Substitutions in a nanobody against a response regulatory domain

The target was a response regulatory domain-containing protein from Aestuariivirga.

Target sequence: MEKRLRSARVELLDQCLVVEDDSIIRLDLEQTLKGFGLKHVHGASTLEAAAEIISSSPIRFAVLDYNIGPSNTVAMAEALVASGVPALFLTAYGTSVELPESLSRMQVLAKPFSSELLAEAMLKELGRLSPPAEPDVCDGGCCV

Starting nanobody, numbered straight through from its first residue: EVQLVESGGGLVQAGGSLRLSCVASGIIFENSLMAWYRQPPGNERDWVATIVNGYSAAADSVKGRFTVSRDNAKNTLYLQMNSLEPEDTATYYCWDNEQGIWGQGTLVTVSS

Predicted structure:
């Protein structure tokens, strides 16, 4: 008897957003994330560019530099998490991060970090959200 | 048809070690994200560890004690469990993200 899933499958490593205003750091992050196996990595240097990417692409994970220009990415992170998209923050050396309750469990990596630490933080964020749906929800086409 | 079959579970004393295996039958993507979950008796399925393309992470509760690894030549995912504690008692499940499938589970019982 073949099991059919009713919930959408979550492709955890399909579309990623990187928000970082330094072009050298942003390119390095994009290359590193692609090395982890992410298929599509979108880079943004401003909050406005990042918002356009979020609205036009099915972003599944985000890496956000905490500070971007004169602003920060906290509100963007809150919106992403509220819509079920995990994210993590990157911070500059010596920077304190104050996060609202909605983001109290979010991973924060201080620069500089190894590729292994970035991967670990990403995978922990992905693992903490929801377990994949049980495939044995309904039989024989009765599910909608 | 692709199936995942876990093995290696059993009864072990606290402080002991076990190595779980998850063998994939059929075609599986070599760099697919694969994970171990566990379901303690009477509880929900919890994340244990994930591996993708040579990178891995584990839940804080098992970090340093459990290691996930993969042998692509054998289509096998492993979970090495060291320093086992009674709280590690659960049915352990293997999951493959590309196929969206679970294995049947293997029971691990850690006695005090």
């Amino acid at each position: 008897m073949e099991k059919r899933l009713r919930s959408a499958r979550v492709e955890l490593l399909d579309q990623c957003l990187v928000v970082e205003d330094d072009s050298i750091i942003r390119l390095d992050l994009e290359q590193t994330l692609k090395g982890f196996g992410l298929k599509h990595v979108h880079g943004a240097s401003t909050l406005e560019a990042a918002a356009e990417i979020i609205s036009s692409s099915p972003i599944r994970f985000a890496v956000l530099d905490y500070n971007i220009g004169p602003s920060n990415t906290v509100a963007m992170a809150e919106a992403l998490v509220a819509s079920g998209v995990p994210a993590l923050f990157l911070t500059a050396y010596g920077t304190s991060v104050e996060l609202p309750e909605s983001l109290s469990r979010m991973q924060v990596l201080a620069k500089p970090f190894s590729s292994e630490l970035l991967a670990e933080a990403m995978l922990k964020e992905l693992g903490r959200l929801s377990p994949p749906a049980e495939p044995d929800v309904c039989d024989g086409g009765c599910c909608v | 048809e692709v199936q995942l079959v876990e093995s290696g579970g059993g009864l072990v004393q606290a402080g002991g070690s076990l190595r779980l295996s998850c063998v994939a039958s059929g075609i599986i993507f070599e760099n697919s994200l694969m994970a171990w979950y566990r379901q303690p008796p009477g509880n929900e399925r919890d994340w244990v560890a994930t591996i993708v393309n040579g990178y891995s992470a584990a839940a804080d509760s098992v970090k340093g004690r459990f290691t996930v690894s993969r042998d692509n030549a054998k289509n096998t995912l492993y979970l090495q469990m060291n320093s086992l504690e009674p709280e590690d008692t659960a049915t352990y499940y293997c999951w493959d993200n590309e196929q969206g499938i679970w294995g049947q589970g293997t029971l691990v019982t850690v006695s005090s």

Every structure and every effect described here came from a structural model, so they are likely but untested predictions.

Round 1 tried T50S, in the second binding loop (CDR2) of the nanobody. Against the target, T50S was predicted to make for a better binder, and it was carried into the template. T50 had packed against the target's L123, a helix residue, and S50 kept that contact with a smaller side chain. Elsewhere, the binder's W95 gained a contact with the target's L12, while K63 lost its salt bridge with E120. Serine's smaller size may have let the surfaces settle together more comfortably, but the contacts alone did not settle the matter.

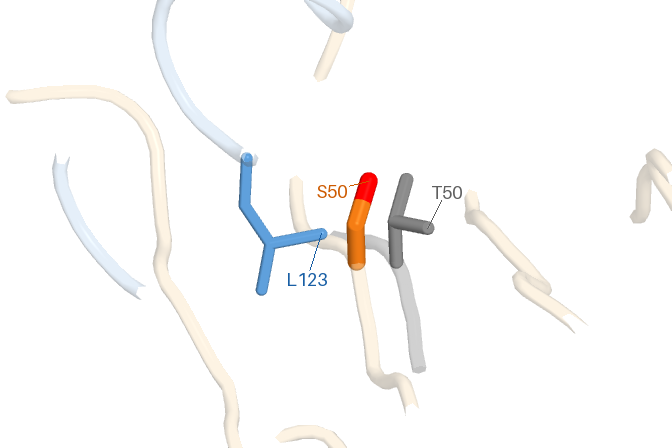
Close-up of T50S near the target's L123, with the old side chain in gray, the new one in orange and the target in blue. The close-ups each come from a single predicted structure, whose polar contacts are dashed; the text goes by what most predictions agree on, which may be fewer bonds.

Round 2 tried N97A, in the third binding loop (CDR3). With N97A applied, binding to the target was presumably maintained, and the template stayed as it was. N97 had packed on the target's E11 and L12, and its side chain had hydrogen-bonded to the backbone of L12. Alanine is small and cannot make that bond, and it only grazed V10 and L12. K63 regained its salt bridge with E120, which may have offset some of the loss. Asparagine's contacts here apparently counted for less than their number suggested.

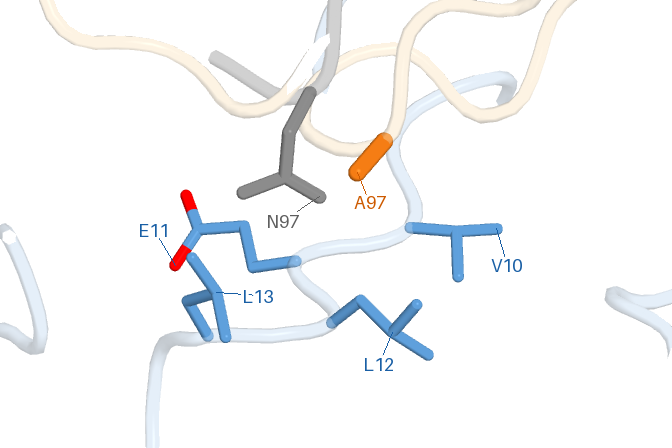
Close-up of N97A beside the target's V10, E11, L12 and L13.

Round 3 tried E98G, the next residue along CDR3. Carrying E98G, the binder was predicted to bind the target as before, so the substitution was not kept. E98 had sat in a mixed setting: it formed a salt bridge with the target's K39 but also lay close to E11, which has the same negative charge. Glycine removed both the attraction and the repulsion, and it made only slight contact with E11. One plausible reading is that the two effects roughly cancelled.

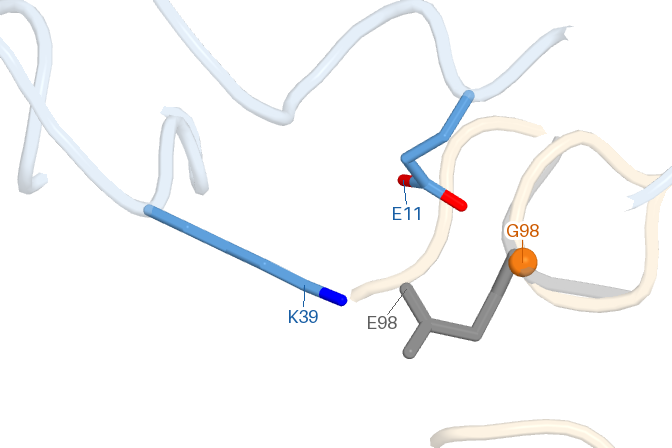
Close-up of E98G beside the target's E11 and K39.

Round 4 tried S50I and S56D together, both in CDR2. If they went ahead, the template was expected to remain the better binder of the target, so neither was kept. S50 had packed on L123; I50 packed on L123 and also reached L126. S56 had only brushed E120 and L123, and D56 did little more than brush L123. Meanwhile W47, a framework residue of the binder, lost its contact with L123. The bulkier isoleucine may have disturbed that packing, but the round could not say which substitution did the harm.

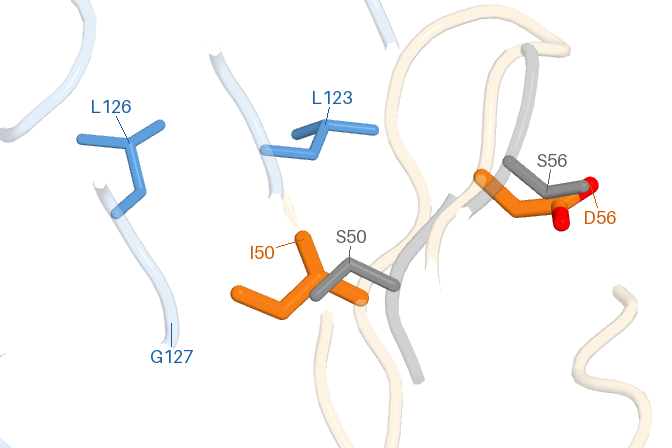
Close-up of S50I and S56D beside the target's L123, L126 and G127.

Round 5 returned to position 97 with N97D. Against the target, N97D was predicted to make for a better binder, and it joined the template. N97 had packed on E11 and L12 and bonded to the backbone of L12. D97 kept all of this and added a side-chain hydrogen bond to the backbone of L13, although its negative charge now lay close to that of E11. The extra bonding may have outweighed the repulsion. K63 also regained its salt bridge with E120, while W95 lost its contact with L12.

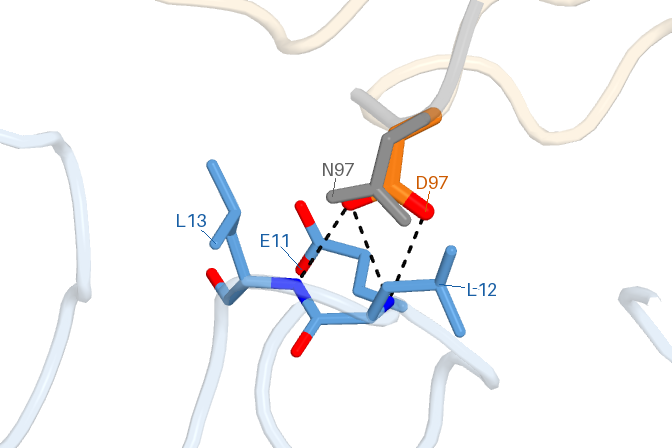
Close-up of N97D beside the target's E11, L12 and L13.

Round 6 tried S56T, in CDR2. With S56T applied, binding to the target was presumably maintained, and the template did not change. S56 had barely met L123, and threonine, slightly larger but still polar, made only faint contact with E120 and L123. The backbone of D97 gained a hydrogen bond to R9, with no predicted benefit overall. Position 56 seemed to lie at the margin of the interface, where a modest change of size had little to act on.

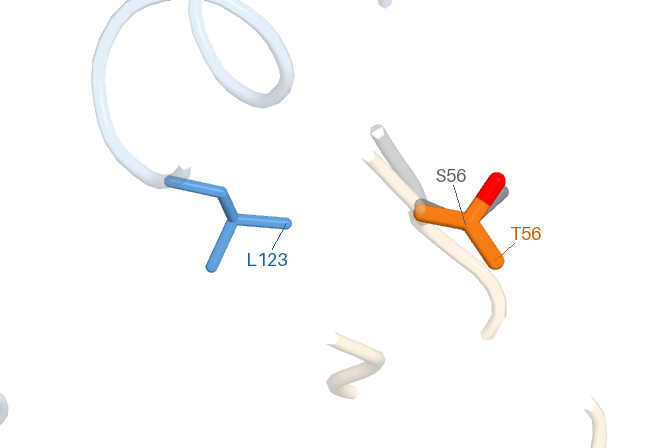
Close-up of S56T near the target's L123.

Round 7 tried F29N, in the first binding loop (CDR1), together with G100S, in CDR3. With both in place, the binder was predicted to bind the target about as readily as before, and neither was carried forward. Neither F29 nor N29 had a steady contact with the target. G100 had none either, but S100 packed on R9 and its side chain hydrogen-bonded to the backbone of V10. Those new contacts did not translate into a predicted gain, and nothing else at the interface clearly explained why. F29N might have hidden a benefit, but the pair was never separated.

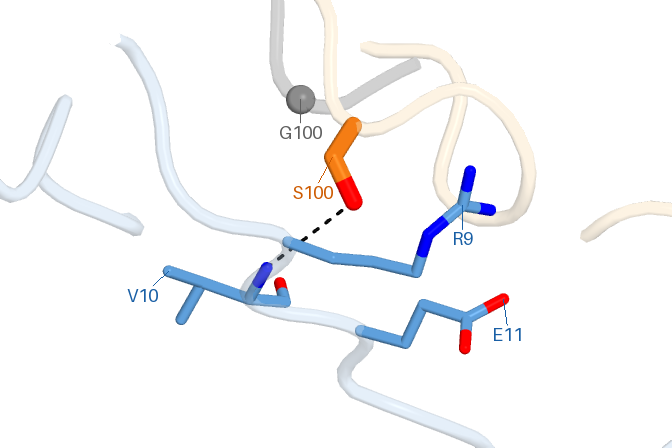
Close-up of G100S beside the target's R9, V10 and E11.

Round 8 tried S56P. If S56P went ahead, the template was expected to be matched as a binder of the target, not surpassed, so it was left alone. Like S56, the proline made only light contact, here with E120 and L123. Around it, contacts were traded: L33 gained L12, R45 gained P131 and V52 gained F36, while V52 lost L13 and N53 lost its hydrogen bond to the backbone of F36. These exchanges may simply have balanced out.

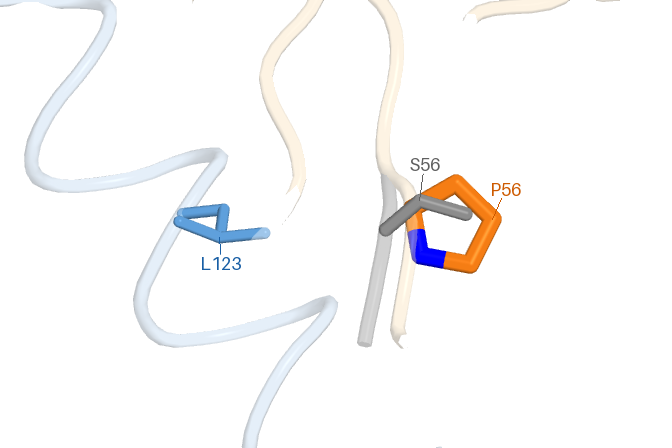
Close-up of S56P near the target's L123.

Round 9 tried Y55W, in CDR2, together with G100D, in CDR3. Against the target, the pair was predicted to make for a better binder, and both entered the template. Y55 had packed on F36, S115, E116 and A119, and W55 covered the same four residues with a larger aromatic surface. G100 had made no steady contact, whereas D100 packed on R9 and formed a salt bridge with it, pairing opposite charges. Either change could have helped, and this round did not divide the credit. L33 and W95 both gained contact with L12, while N53 lost a bond to the backbone of G35.

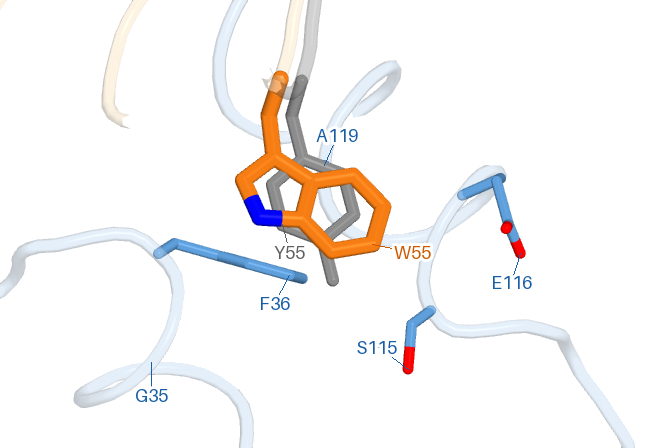
Close-up of Y55W beside the target's G35, F36, S115, E116 and A119.

Round 10 tried A57V, in CDR2. With A57V applied, binding to the target was presumably reduced, and the template kept its alanine. A57 had packed on E120 and L123; V57 packed on both and on K124 as well. More contact did not mean a better prediction here. The larger side chain may have been a tight fit, and K63 lost its salt bridge with E120 at the same time.

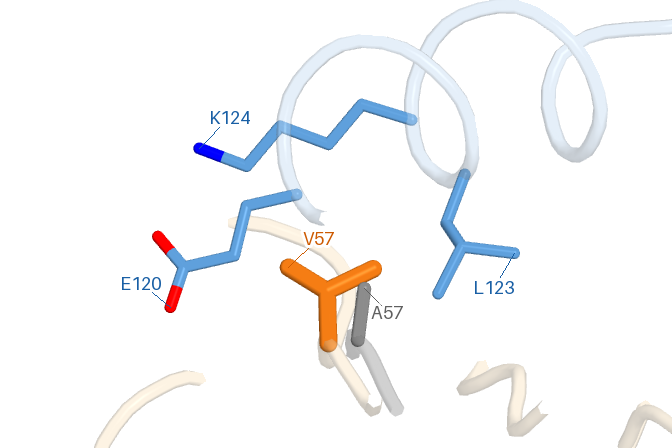
Close-up of A57V beside the target's E120, L123 and K124.

Round 11 tried N31G, in CDR1. Carrying N31G, the binder was predicted to bind the target as before, and the template stood. Neither N31 nor G31 had a steady contact with the target, and no other contact shifted. With nothing at the interface to gain or lose, a flat result was unsurprising.

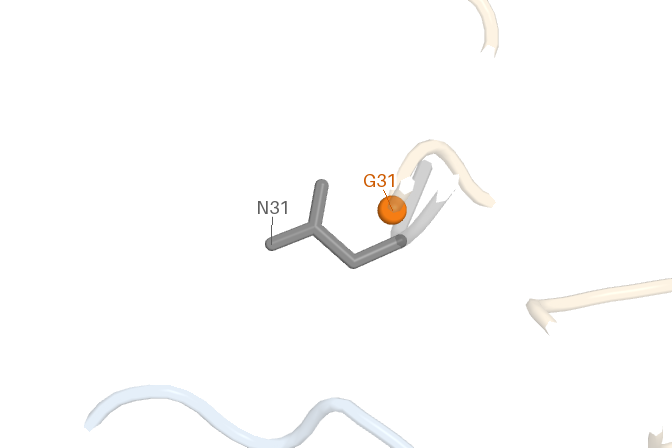
Close-up of N31G, with no target residue close enough to be drawn.

Round 12 tried D97F. If D97F went ahead, the template was expected to remain by far the better binder of the target, so the aspartate stayed. In the template, D97 had formed a salt bridge with R9, had hydrogen-bonded through its side chain to the backbone of L12, and had packed on E11 and L12. F97 kept only the packing on L12. Phenylalanine has neither the charge nor the polar groups for the rest, which probably accounts for much of the large loss.

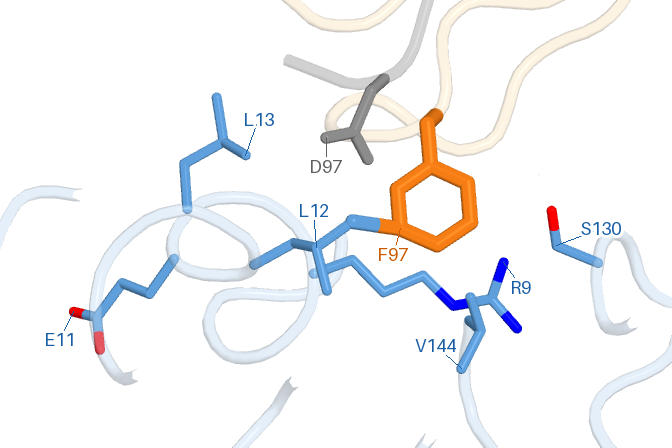
Close-up of D97F beside the target's R9, E11, L12, L13, S130 and V144.

Round 13 tried W95E and D97Q together, both in CDR3. Against the target, the pair was predicted to make for a worse binder, and neither was kept. W95 had packed on L12 and P132, while E95 had no steady contact. D97 lost its salt bridge and hydrogen bonds, leaving Q97 only packed on L12. Swapping a large aromatic for a charged residue beside leucine and proline looks unfavorable, as does losing the charge opposite R9, but the two effects were not separated.

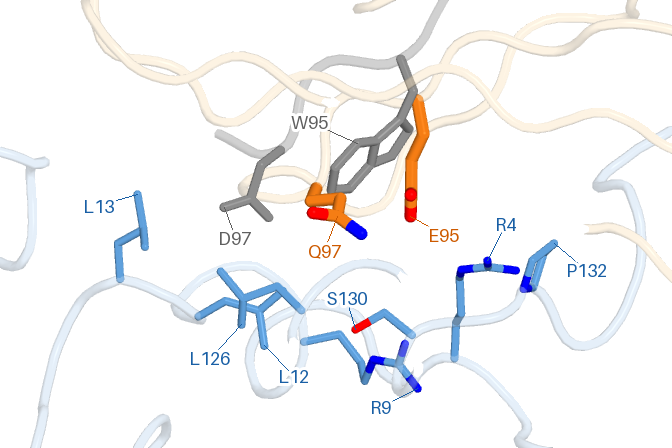
Close-up of W95E and D97Q beside the target's R4, R9, L12, L13, L126, S130 and P132.

Round 14 tried D100E. With D100E applied, binding to the target was presumably reduced, and D100 was retained. E100 kept the salt bridge with R9 and added contacts with V10 and E11, including side-chain hydrogen bonds to their backbones. However, the longer side chain also brought its negative charge close to that of E11, a likely cost. W95 lost L12, and the backbone of D97 lost its hydrogen bond to R9.

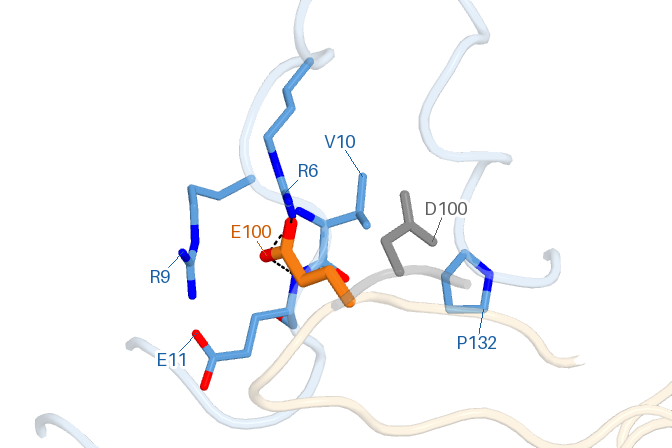
Close-up of D100E beside the target's R6, R9, V10, E11 and P132.

Round 15 tried D97N. Carrying D97N, the binder was predicted to bind the target less readily, and the template was unchanged. The two side chains are close in size, but asparagine has no charge. N97 only skimmed V10, E11, L12 and L13, and the salt bridge with R9 was gone. D100 lost its own salt bridge with R9 too. The missing negative charge is the simplest explanation.

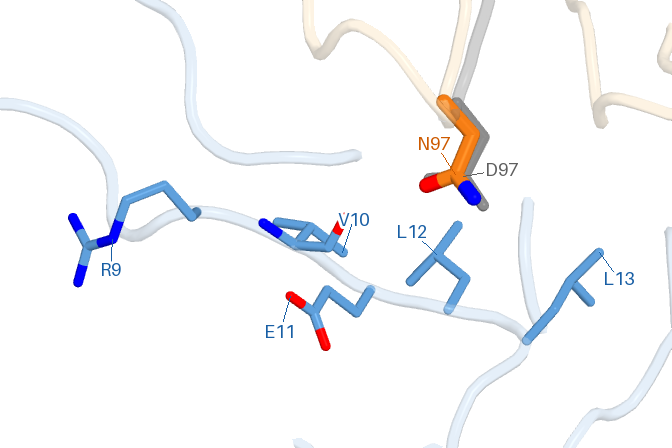
Close-up of D97N beside the target's R9, V10, E11, L12 and L13.

The best design overall was the template from round 9, carrying T50S, N97D, Y55W and G100D. It was predicted to be a far better binder than the starting nanobody.

Final nanobody: EVQLVESGGGLVQAGGSLRLSCVASGIIFENSLMAWYRQPPGNERDWVASIVNGWSAAADSVKGRFTVSRDNAKNTLYLQMNSLEPEDTATYYCWDDEQDIWGQGTLVTVSS

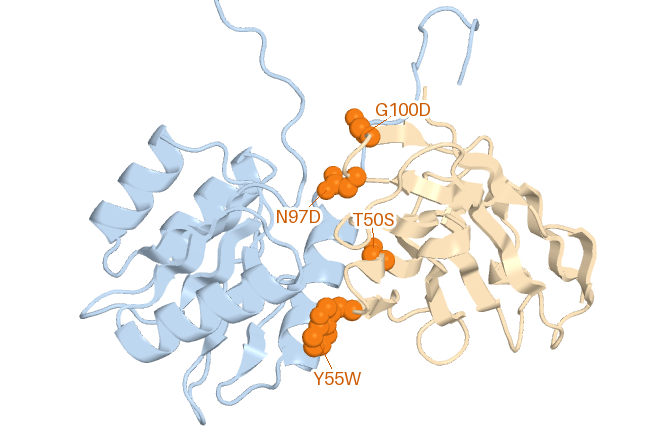
The whole final complex, with the target in pale blue, the binder in pale orange and the side chains that differ from the start as orange spheres.

For this target, the predictions favored a binder with negative charge in CDR3 facing R9. Position 97 was the clearest case: aspartate did better than asparagine in two different templates, and phenylalanine was far worse. At position 100, aspartate was preferred to the longer glutamate, although its advantage over glycine was seen only alongside Y55W. Negative charge needed careful placing, because E11 lies close by.

Position 55 seemed to suit a large aromatic over F36, S115, E116 and A119, though tryptophan's edge over tyrosine was never isolated. W95, against L12 and P132, probably also mattered, but it was replaced only together with D97. Around L123, small side chains were favored: serine over threonine at position 50, and alanine over valine at 57. Isoleucine at 50 fared poorly, but only in company with S56D.

Positions 31 and 56 tolerated the single changes tried, as did 98, where glycine matched glutamate. W47, packed along L123, K124 and G127, and D60, paired with K124, looked useful from their contacts but were never tested. The things to avoid were added bulk near L123, the loss of the charge at 97, and acidic side chains that reach too close to E11. Counting contacts was a poor guide on its own, since A57V and D100E both gained some and were still predicted to be worse.